User: The target is a DUF2835 domain-containing protein from Gammaproteobacteria.

Target sequence: MTQRTSRFSVSLSYDEAKVFYTGSKNRVQVTALDGRSINLPWSALQPFFSTSGVQGRFVITYDGEGKLLSLVRDD

Starting antibody Fv, with heavy (HC) and light (LC) chains each numbered sequentially: VH: QVQLQQWGAGLLKPSETLSLTCAVYGGSLSGFYWSWIRQPPGKGLEWIGEILHGELTNYNPSLKSRVTMSVDTSKNQFSLKVSSVTAADTAVYFCARRRGGRGGLDVWGKGTTVTVSS VL: QSVLTQPPSASGTPGQRVSISCSGSSSNIGFFSVWWYQQLPGTAPKLLIFRTDKRPSGVPDRFSGSKSGTSASLAISGLRSEDEADYYCAAWEISLAAWVFGTGTKVTVL

Predicted starting complex, target first:
Amino acid sequence: MTQRTSRFSVSLSYDEAKVFYTGSKNRVQVTALDGRSINLPWSALQPFFSTSGVQGRFVITYDGEGKLLSLVRDD
Amino acid sequence: QVQLQQWGAGLLKPSETLSLTCAVYGGSLSGFYWSWIRQPPGKGLEWIGEILHGELTNYNPSLKSRVTMSVDTSKNQFSLKVSSVTAADTAVYFCARRRGGRGGLDVWGKGTTVTVSS
Amino acid sequence: QSVLTQPPSASGTPGQRVSISCSGSSSNIGFFSVWWYQQLPGTAPKLLIFRTDKRPSGVPDRFSGSKSGTSASLAISGLRSEDEADYYCAAWEISLAAWVFGTGTKVTVL
Repeated sequence: MTQRTSRFSVSLSYDEAKVFYTGSKNRVQVTALDGRSINLPWSALQPFFSTSGVQGRFVITYDGEGKLLSLVRDD
Repeated sequence: QVQLQQWGAGLLKPSETLSLTCAVYGGSLSGFYWSWIRQPPGKGLEWIGEILHGELTNYNPSLKSRVTMSVDTSKNQFSLKVSSVTAADTAVYFCARRRGGRGGLDVWGKGTTVTVSS
Repeated sequence: QSVLTQPPSASGTPGQRVSISCSGSSSNIGFFSVWWYQQLPGTAPKLLIFRTDKRPSGVPDRFSGSKSGTSASLAISGLRSEDEADYYCAAWEISLAAWVFGTGTKVTVL
């Protein structure tokens, strides 16, 4: 099996998330439900950004080398 | 139902600034991304960029140095400027709405034909 | 690959099934969903499919979408003359932080 999945939650308000839009930060650190630390480019979460910021549970898939393969919001 | 009406100058000379405006009817500007897309004659669609809340902009990197978007909340309008135009900027320009998160470009203007003389 | 590649044309007779491919990469279609737009001749595009396989209200269920790996597909079953149009896929591209469109496919009904 060359794929792994992890689940994590994001709760960033509009004001908290917009710093990534301005380029002050470009990486988002999240902690998976299993305790793993995951570092994402903002562009991976950016499509989910709205006036409510970024909210939800996400499922991320990556390969055996740690390459990010997919990100889905778990509605 | 939300509708978009767009206008602007259709014939430009090289080096001029393209300026287009899109008015939003039947809905508010707030809560949505307001987008511009262009289509050169006989060619496909190119995303130019979008603006949220009149303050957060995201532009196609290939155009970013020449593009400015803005919002006029008092008129319920949003606008596109493209500076230093060349013949390569000749296209039909569309304004459109994108719902954040998981939506697509779900409302479109009818398009404005812009021709840049050679 | 920062552009999504589509066949330039596809055709069928009324009642047939036509499929349109959209080839992308791990940083766009592979990582995210895909969107499809229909552009009837002389008109603005219209959202046809969002989030890979979902239809907006008013889009007939003979339009369906799917993806596998870094590629996506739009299928039109029961092809009708009014389906003659250009079709574009779209996706978010992580490396550009931008939306990208496919090269477009002209569907002809014979």

Reply: All structures and outcomes here come from computational predictions, not measurements.

User: What does LC p.Trp92Tyr do to this starting baseline?

Reply: It is computed to be highly unfavorable. The CDR-L3 tryptophan hydrogen-bonds to the target's Ser43 backbone and rests against Gln46 and Pro47. The mutant cannot be placed reliably, but tyrosine's smaller ring may be unable to do both jobs.

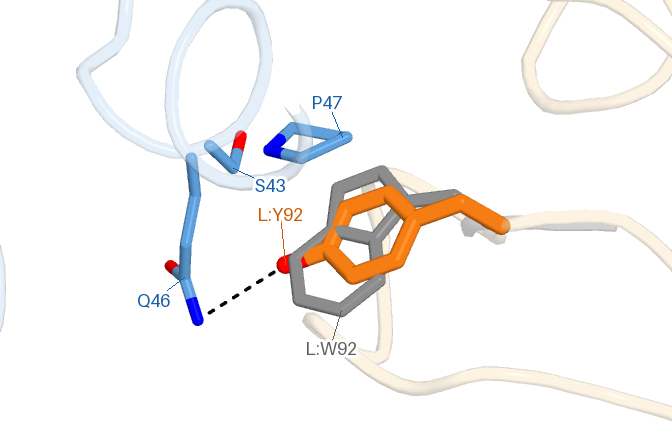
LC p.Trp92Tyr, with the old side chain gray, the new one orange, and target Ser43, Gln46 and Pro47 blue. Each close-up shows one of several predicted models, with close polar atoms joined by dashes; only those that persist from model to model count as bonds in the text.

User: What about HC p.Arg102Ser?

Reply: This edit is computed to be neutral, so the baseline stays. The CDR-H3 arginine touches target Phe48 but sits near the likewise positive Arg73. Serine gives up both and makes a backbone hydrogen bond with target Pro47, so gains and losses may cancel.

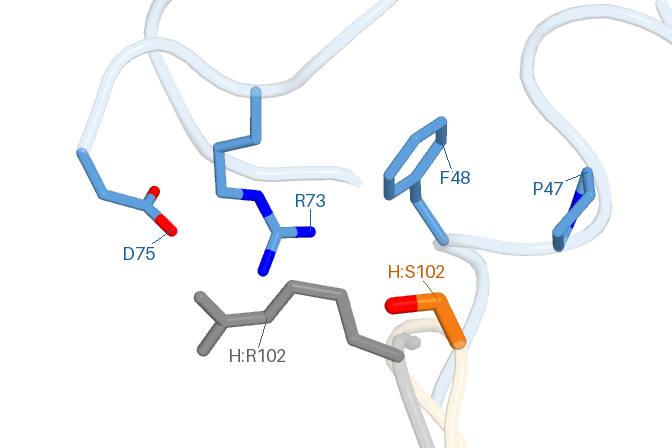
HC p.Arg102Ser with target Pro47, Phe48 and Arg73.

User: And HC p.Tyr33Gln?

Reply: The mutant is expected to be a much weaker binder. The CDR-H1 tyrosine hydrogen-bonds to the backbone of target Phe49. With no dependable structure for the mutant, it is unclear whether losing tyrosine or introducing glutamine does the harm.

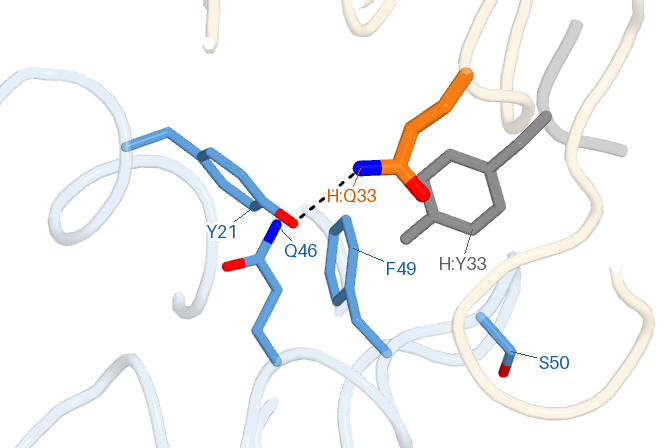
HC p.Tyr33Gln with target Tyr21, Gln46 and Phe49.

User: How does HC p.Asn58Tyr fare?

Reply: It is computed to be unfavorable. The CDR-H2 asparagine lies against target Tyr21. A bulky ring may not fit there, though the mutant's placement is too uncertain to tell.

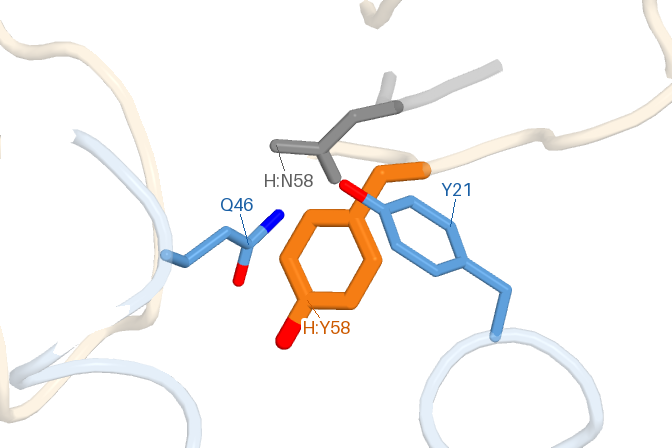
HC p.Asn58Tyr with target Tyr21 and Gln46.

User: What happens with HC p.Leu56Lys?

Reply: A far weaker binder is expected. The CDR-H2 leucine nestles among target Tyr14, Lys18, Tyr21 and Phe49. No reliable complex emerges with lysine, whose positive charge plausibly suits neither the aromatic patch nor the target's own lysine.

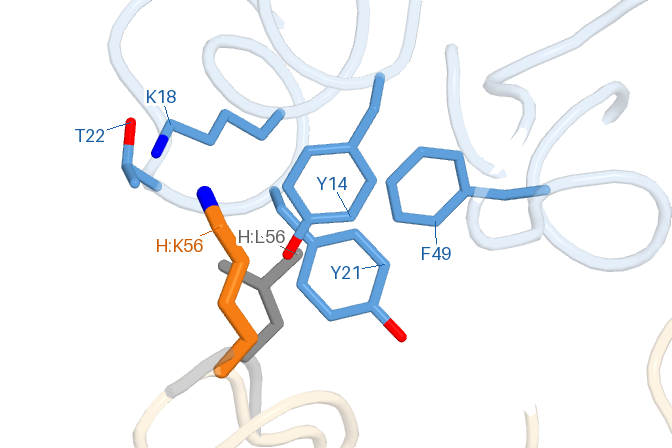
HC p.Leu56Lys overlaid on the baseline pose, with target Tyr14, Lys18, Tyr21 and Phe49.

User: And HC p.Arg102Glu?

Reply: This edit is computed to be favorable and enters the baseline. Glutamate keeps the contact with target Phe48 without placing a positive charge beside Arg73. That combination may explain its advantage over serine, which loses the packing. Elsewhere, HC Tyr33, HC Leu52 and LC Trp99 gain packing against target Phe49, Thr51 and Pro47, respectively.

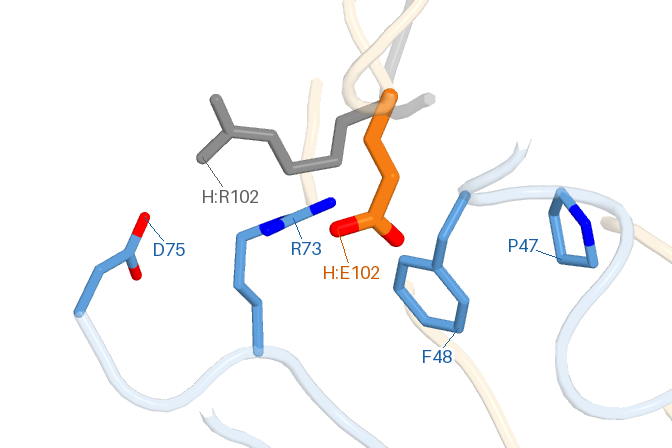
HC p.Arg102Glu with target Pro47, Phe48 and Arg73.

User: What about HC p.Gly101Arg next door?

Reply: It is computed to be strongly unfavorable. Glycine only grazes target Arg73. Arginine reaches target Ser50 but brings positive charge close to Arg73, and LC Trp99 loses contact with target Pro47. Repulsion is a likely contributor.

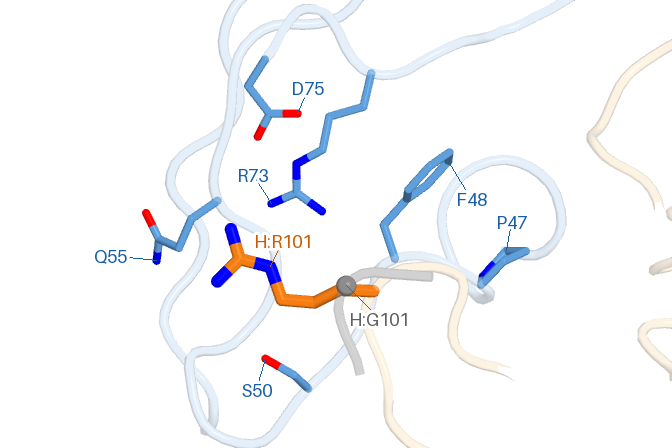
HC p.Gly101Arg with target Pro47, Ser50 and Arg73.

User: What does LC p.Phe31Tyr do?

Reply: Binding is expected to be about the same, and the edit is not kept. The CDR-L1 phenylalanine covers target Ala44 and Leu68 through Leu71, with a backbone hydrogen bond to Leu71. Tyrosine retains all this except Leu69 and adds a hydrogen bond to the Ala44 backbone. HC Glu102 gains a backbone bond to target Pro47, while LC Phe32 leaves target Ala44, apparently an even trade.

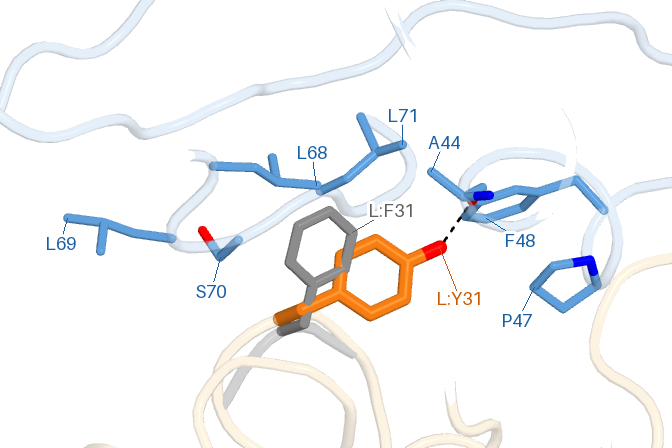
LC p.Phe31Tyr with target Ala44 and Leu68 through Leu71.

User: And LC p.Ile94Leu?

Reply: This mutant is expected to be a stronger binder and becomes the baseline. The CDR-L3 backbone still hydrogen-bonds to target Ser43, and leucine adds packing against Ser43 and Ala44. Branching farther from the backbone may let it fit this helix more snugly.

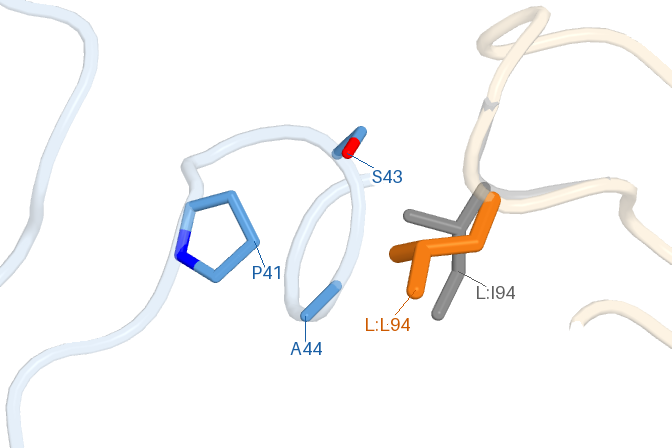
LC p.Ile94Leu with target Pro41, Ser43 and Ala44.

User: How about HC p.Leu56Met?

Reply: The edit is computed to be unfavorable. Methionine preserves the contacts with target Tyr14, Lys18 and Tyr21 but misses Phe49, suggesting that shape matters here as well as hydrophobicity.

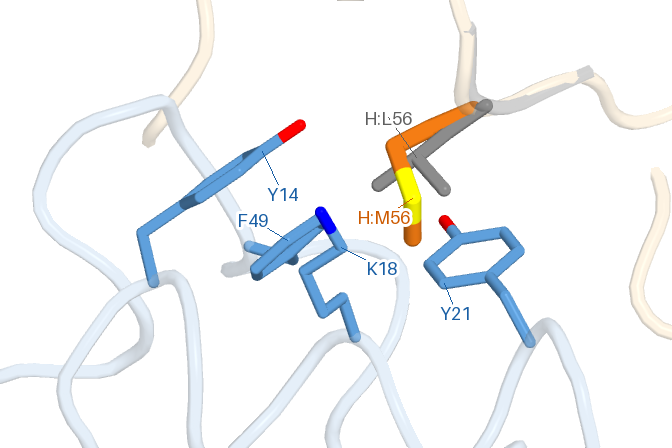
HC p.Leu56Met with target Tyr14, Lys18, Tyr21 and Phe49.

User: What comes of HC p.Leu52Tyr?

Reply: A much weaker binder is expected. The CDR-H2 leucine touches target Phe49 and Thr51. Tyrosine also reaches Tyr14 and Ser50 and hydrogen-bonds to the Thr51 backbone, but HC Tyr33 stops packing against target Phe49. The ring may crowd its neighbors, though the contacts hardly explain so large a drop.

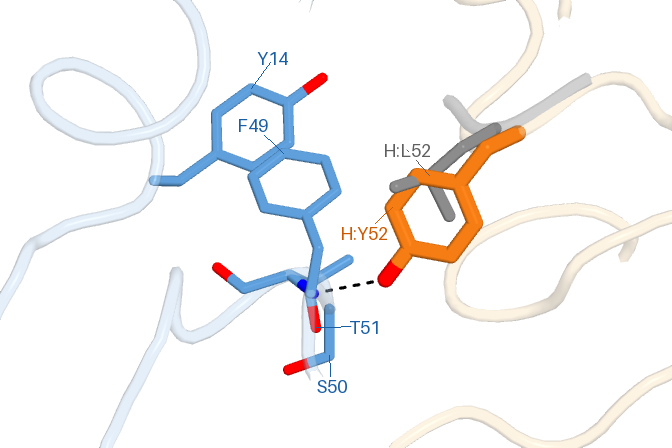
HC p.Leu52Tyr with target Tyr14, Phe49, Ser50 and Thr51.

User: And LC p.Arg51Tyr?

Reply: It is computed to be unfavorable. The CDR-L2 arginine lies against target Arg73 and forms a salt bridge with Asp75. Tyrosine contacts target Val72 and Arg73, hydrogen-bonding to the latter's backbone, and HC Glu102 gains a salt bridge to that arginine. These gains apparently cannot replace the pairing with Asp75.

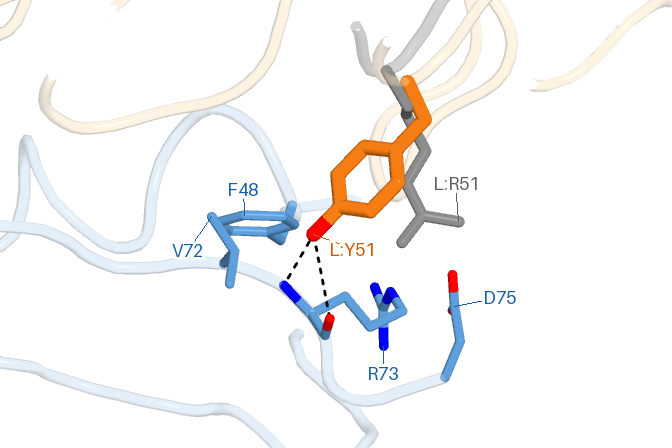
LC p.Arg51Tyr with target Val72, Arg73 and Asp75.

User: What about HC p.Gly100Glu?

Reply: The mutant is expected to be a weaker binder. The CDR-H3 glycine just brushes target Phe49 and Ser50, whereas glutamate contacts Ser50 and Thr51 and hydrogen-bonds to Thr51. However, HC Tyr33 and LC Trp99 lose their packing against target Phe49 and Pro47, so accommodating a side chain may disturb the surrounding fit.

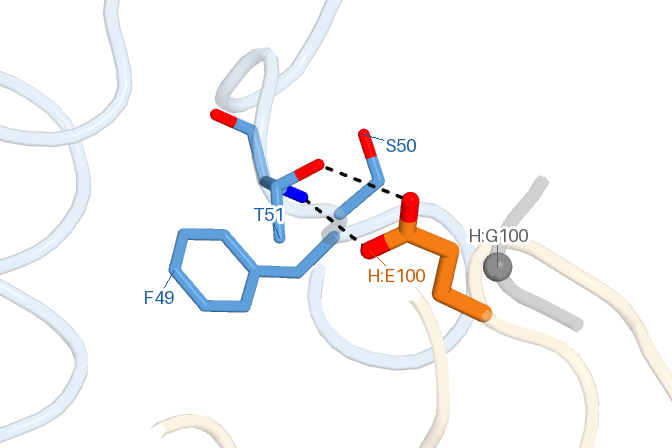
HC p.Gly100Glu with target Phe49, Ser50 and Thr51.

User: How does LC p.Leu94Ser compare?

Reply: This edit is computed to be unfavorable. Serine scarcely reaches target Ser43, losing the backbone hydrogen bond and leucine's packing against Ser43 and Ala44. This spot seems to prefer a larger nonpolar side chain.

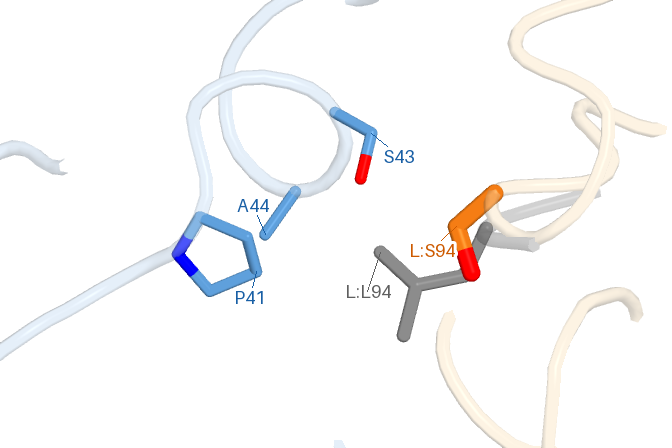
LC p.Leu94Ser with target Pro41, Ser43 and Ala44.

User: And HC p.Tyr33Ala?

Reply: It is computed to be roughly neutral, and tyrosine stays. Alanine loses the hydrogen bond and packing with target Phe49, while HC Glu102 gains a possibly compensating salt bridge to target Arg73. Tyrosine thus looks dispensable in this baseline, and the contacts do not explain why glutamine fares so poorly in the starting one.

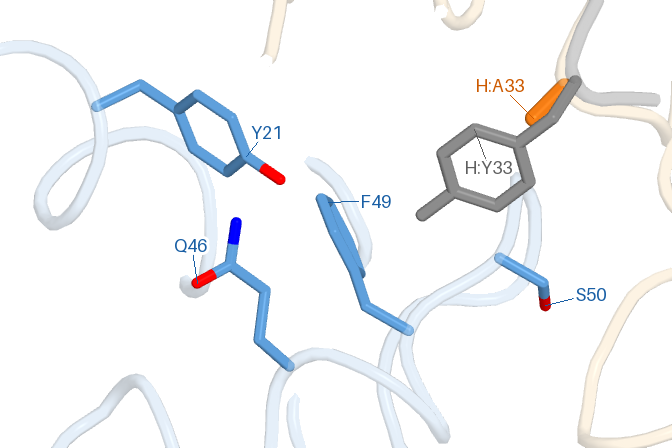
HC p.Tyr33Ala with target Tyr21, Gln46 and Phe49.

User: What does HC p.Leu56Thr do?

Reply: The result is expected to be a far weaker binder. Threonine touches target Tyr21 and Thr22, abandoning Tyr14, Lys18 and Phe49. HC Leu52 also loses target Thr51, and both the HC His53 packing and the HC Glu55 hydrogen bond with target Tyr14 disappear. The shorter, more polar side chain seems to loosen much of CDR-H2.

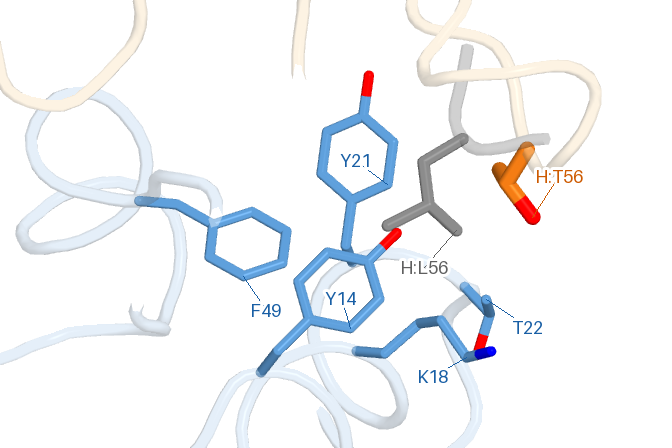
HC p.Leu56Thr with target Tyr14, Lys18, Tyr21, Thr22 and Phe49.

User: How about LC p.Phe31Ala?

Reply: The edit is computed to be favorable and joins the baseline. Alanine keeps the backbone hydrogen bond to target Leu71 but sheds all the ring's packing, and LC Leu94 loses its hydrogen bond to target Ser43. These losses do not explain the gain, although they suggest that the ring is unnecessary.

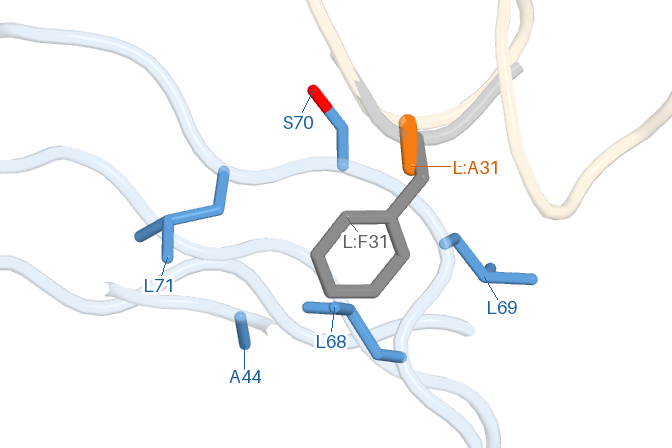
LC p.Phe31Ala with target Ala44 and Leu68 through Leu71.

User: And HC p.Arg98Trp?

Reply: It is computed to be very unfavorable. The CDR-H3 arginine only skims target Pro47, and the mutant has no trustworthy placement. Direct contacts offer little explanation, but arginine may support the loop's shape.

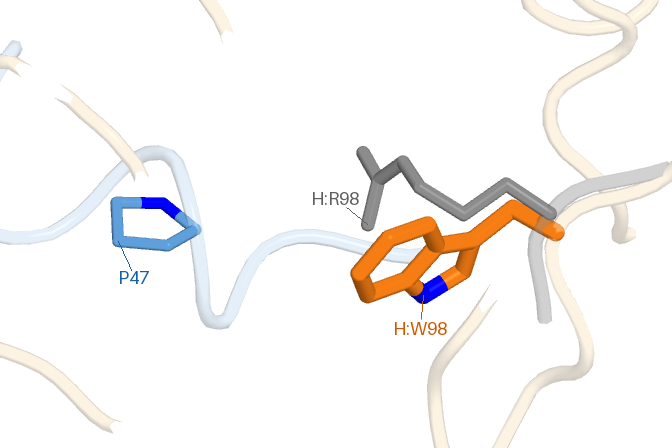
HC p.Arg98Trp overlaid on the baseline pose, with target Pro47.

User: Which design ranks highest overall?

Reply: The one combining HC p.Arg102Glu, LC p.Ile94Leu and LC p.Phe31Ala. It is expected to be a much stronger binder than the start, and its interface is modelled with confidence.

Its sequence: VH: QVQLQQWGAGLLKPSETLSLTCAVYGGSLSGFYWSWIRQPPGKGLEWIGEILHGELTNYNPSLKSRVTMSVDTSKNQFSLKVSSVTAADTAVYFCARRRGGEGGLDVWGKGTTVTVSS VL: QSVLTQPPSASGTPGQRVSISCSGSSSNIGAFSVWWYQQLPGTAPKLLIFRTDKRPSGVPDRFSGSKSGTSASLAISGLRSEDEADYYCAAWELSLAAWVFGTGTKVTVL

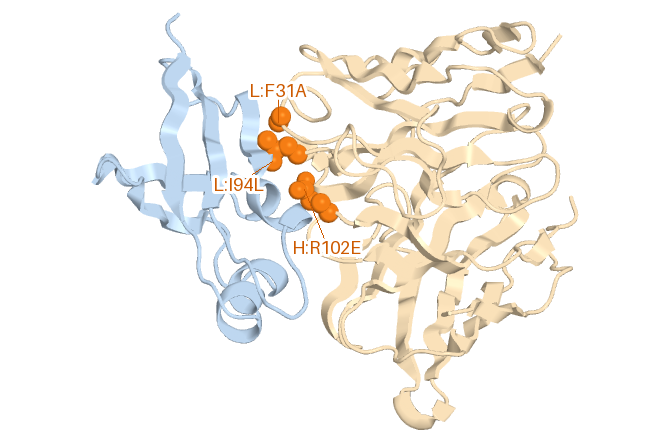
The whole final complex, with the target pale blue, the binder pale orange and side chains that differ from the start as orange spheres.

User: What does this target want from a binder?

Reply: The predictions favor leucines at HC 52 and 56 against the aromatic patch around target Tyr14 and Phe49, with HC Glu55 pairing with target Lys18 alongside. Along the target's helical stretch from Ser43 to Pro47, they favor tryptophan at LC 92 and leucine at LC 94. At LC 31, alanine is enough to keep the backbone bond to the strand at target Leu71.

Charge preferences appear local: glutamate suits HC 102, against target Phe48 and near Arg73, while arginine suits LC 51, opposite target Asp75. The predictions argue against arginine at HC 101, glutamate at HC 100, glutamine at HC 33, polar side chains at HC 56 or LC 94, and large aromatics at HC 52, 58 or 98. They favor preserving the surrounding fit over simply adding contacts.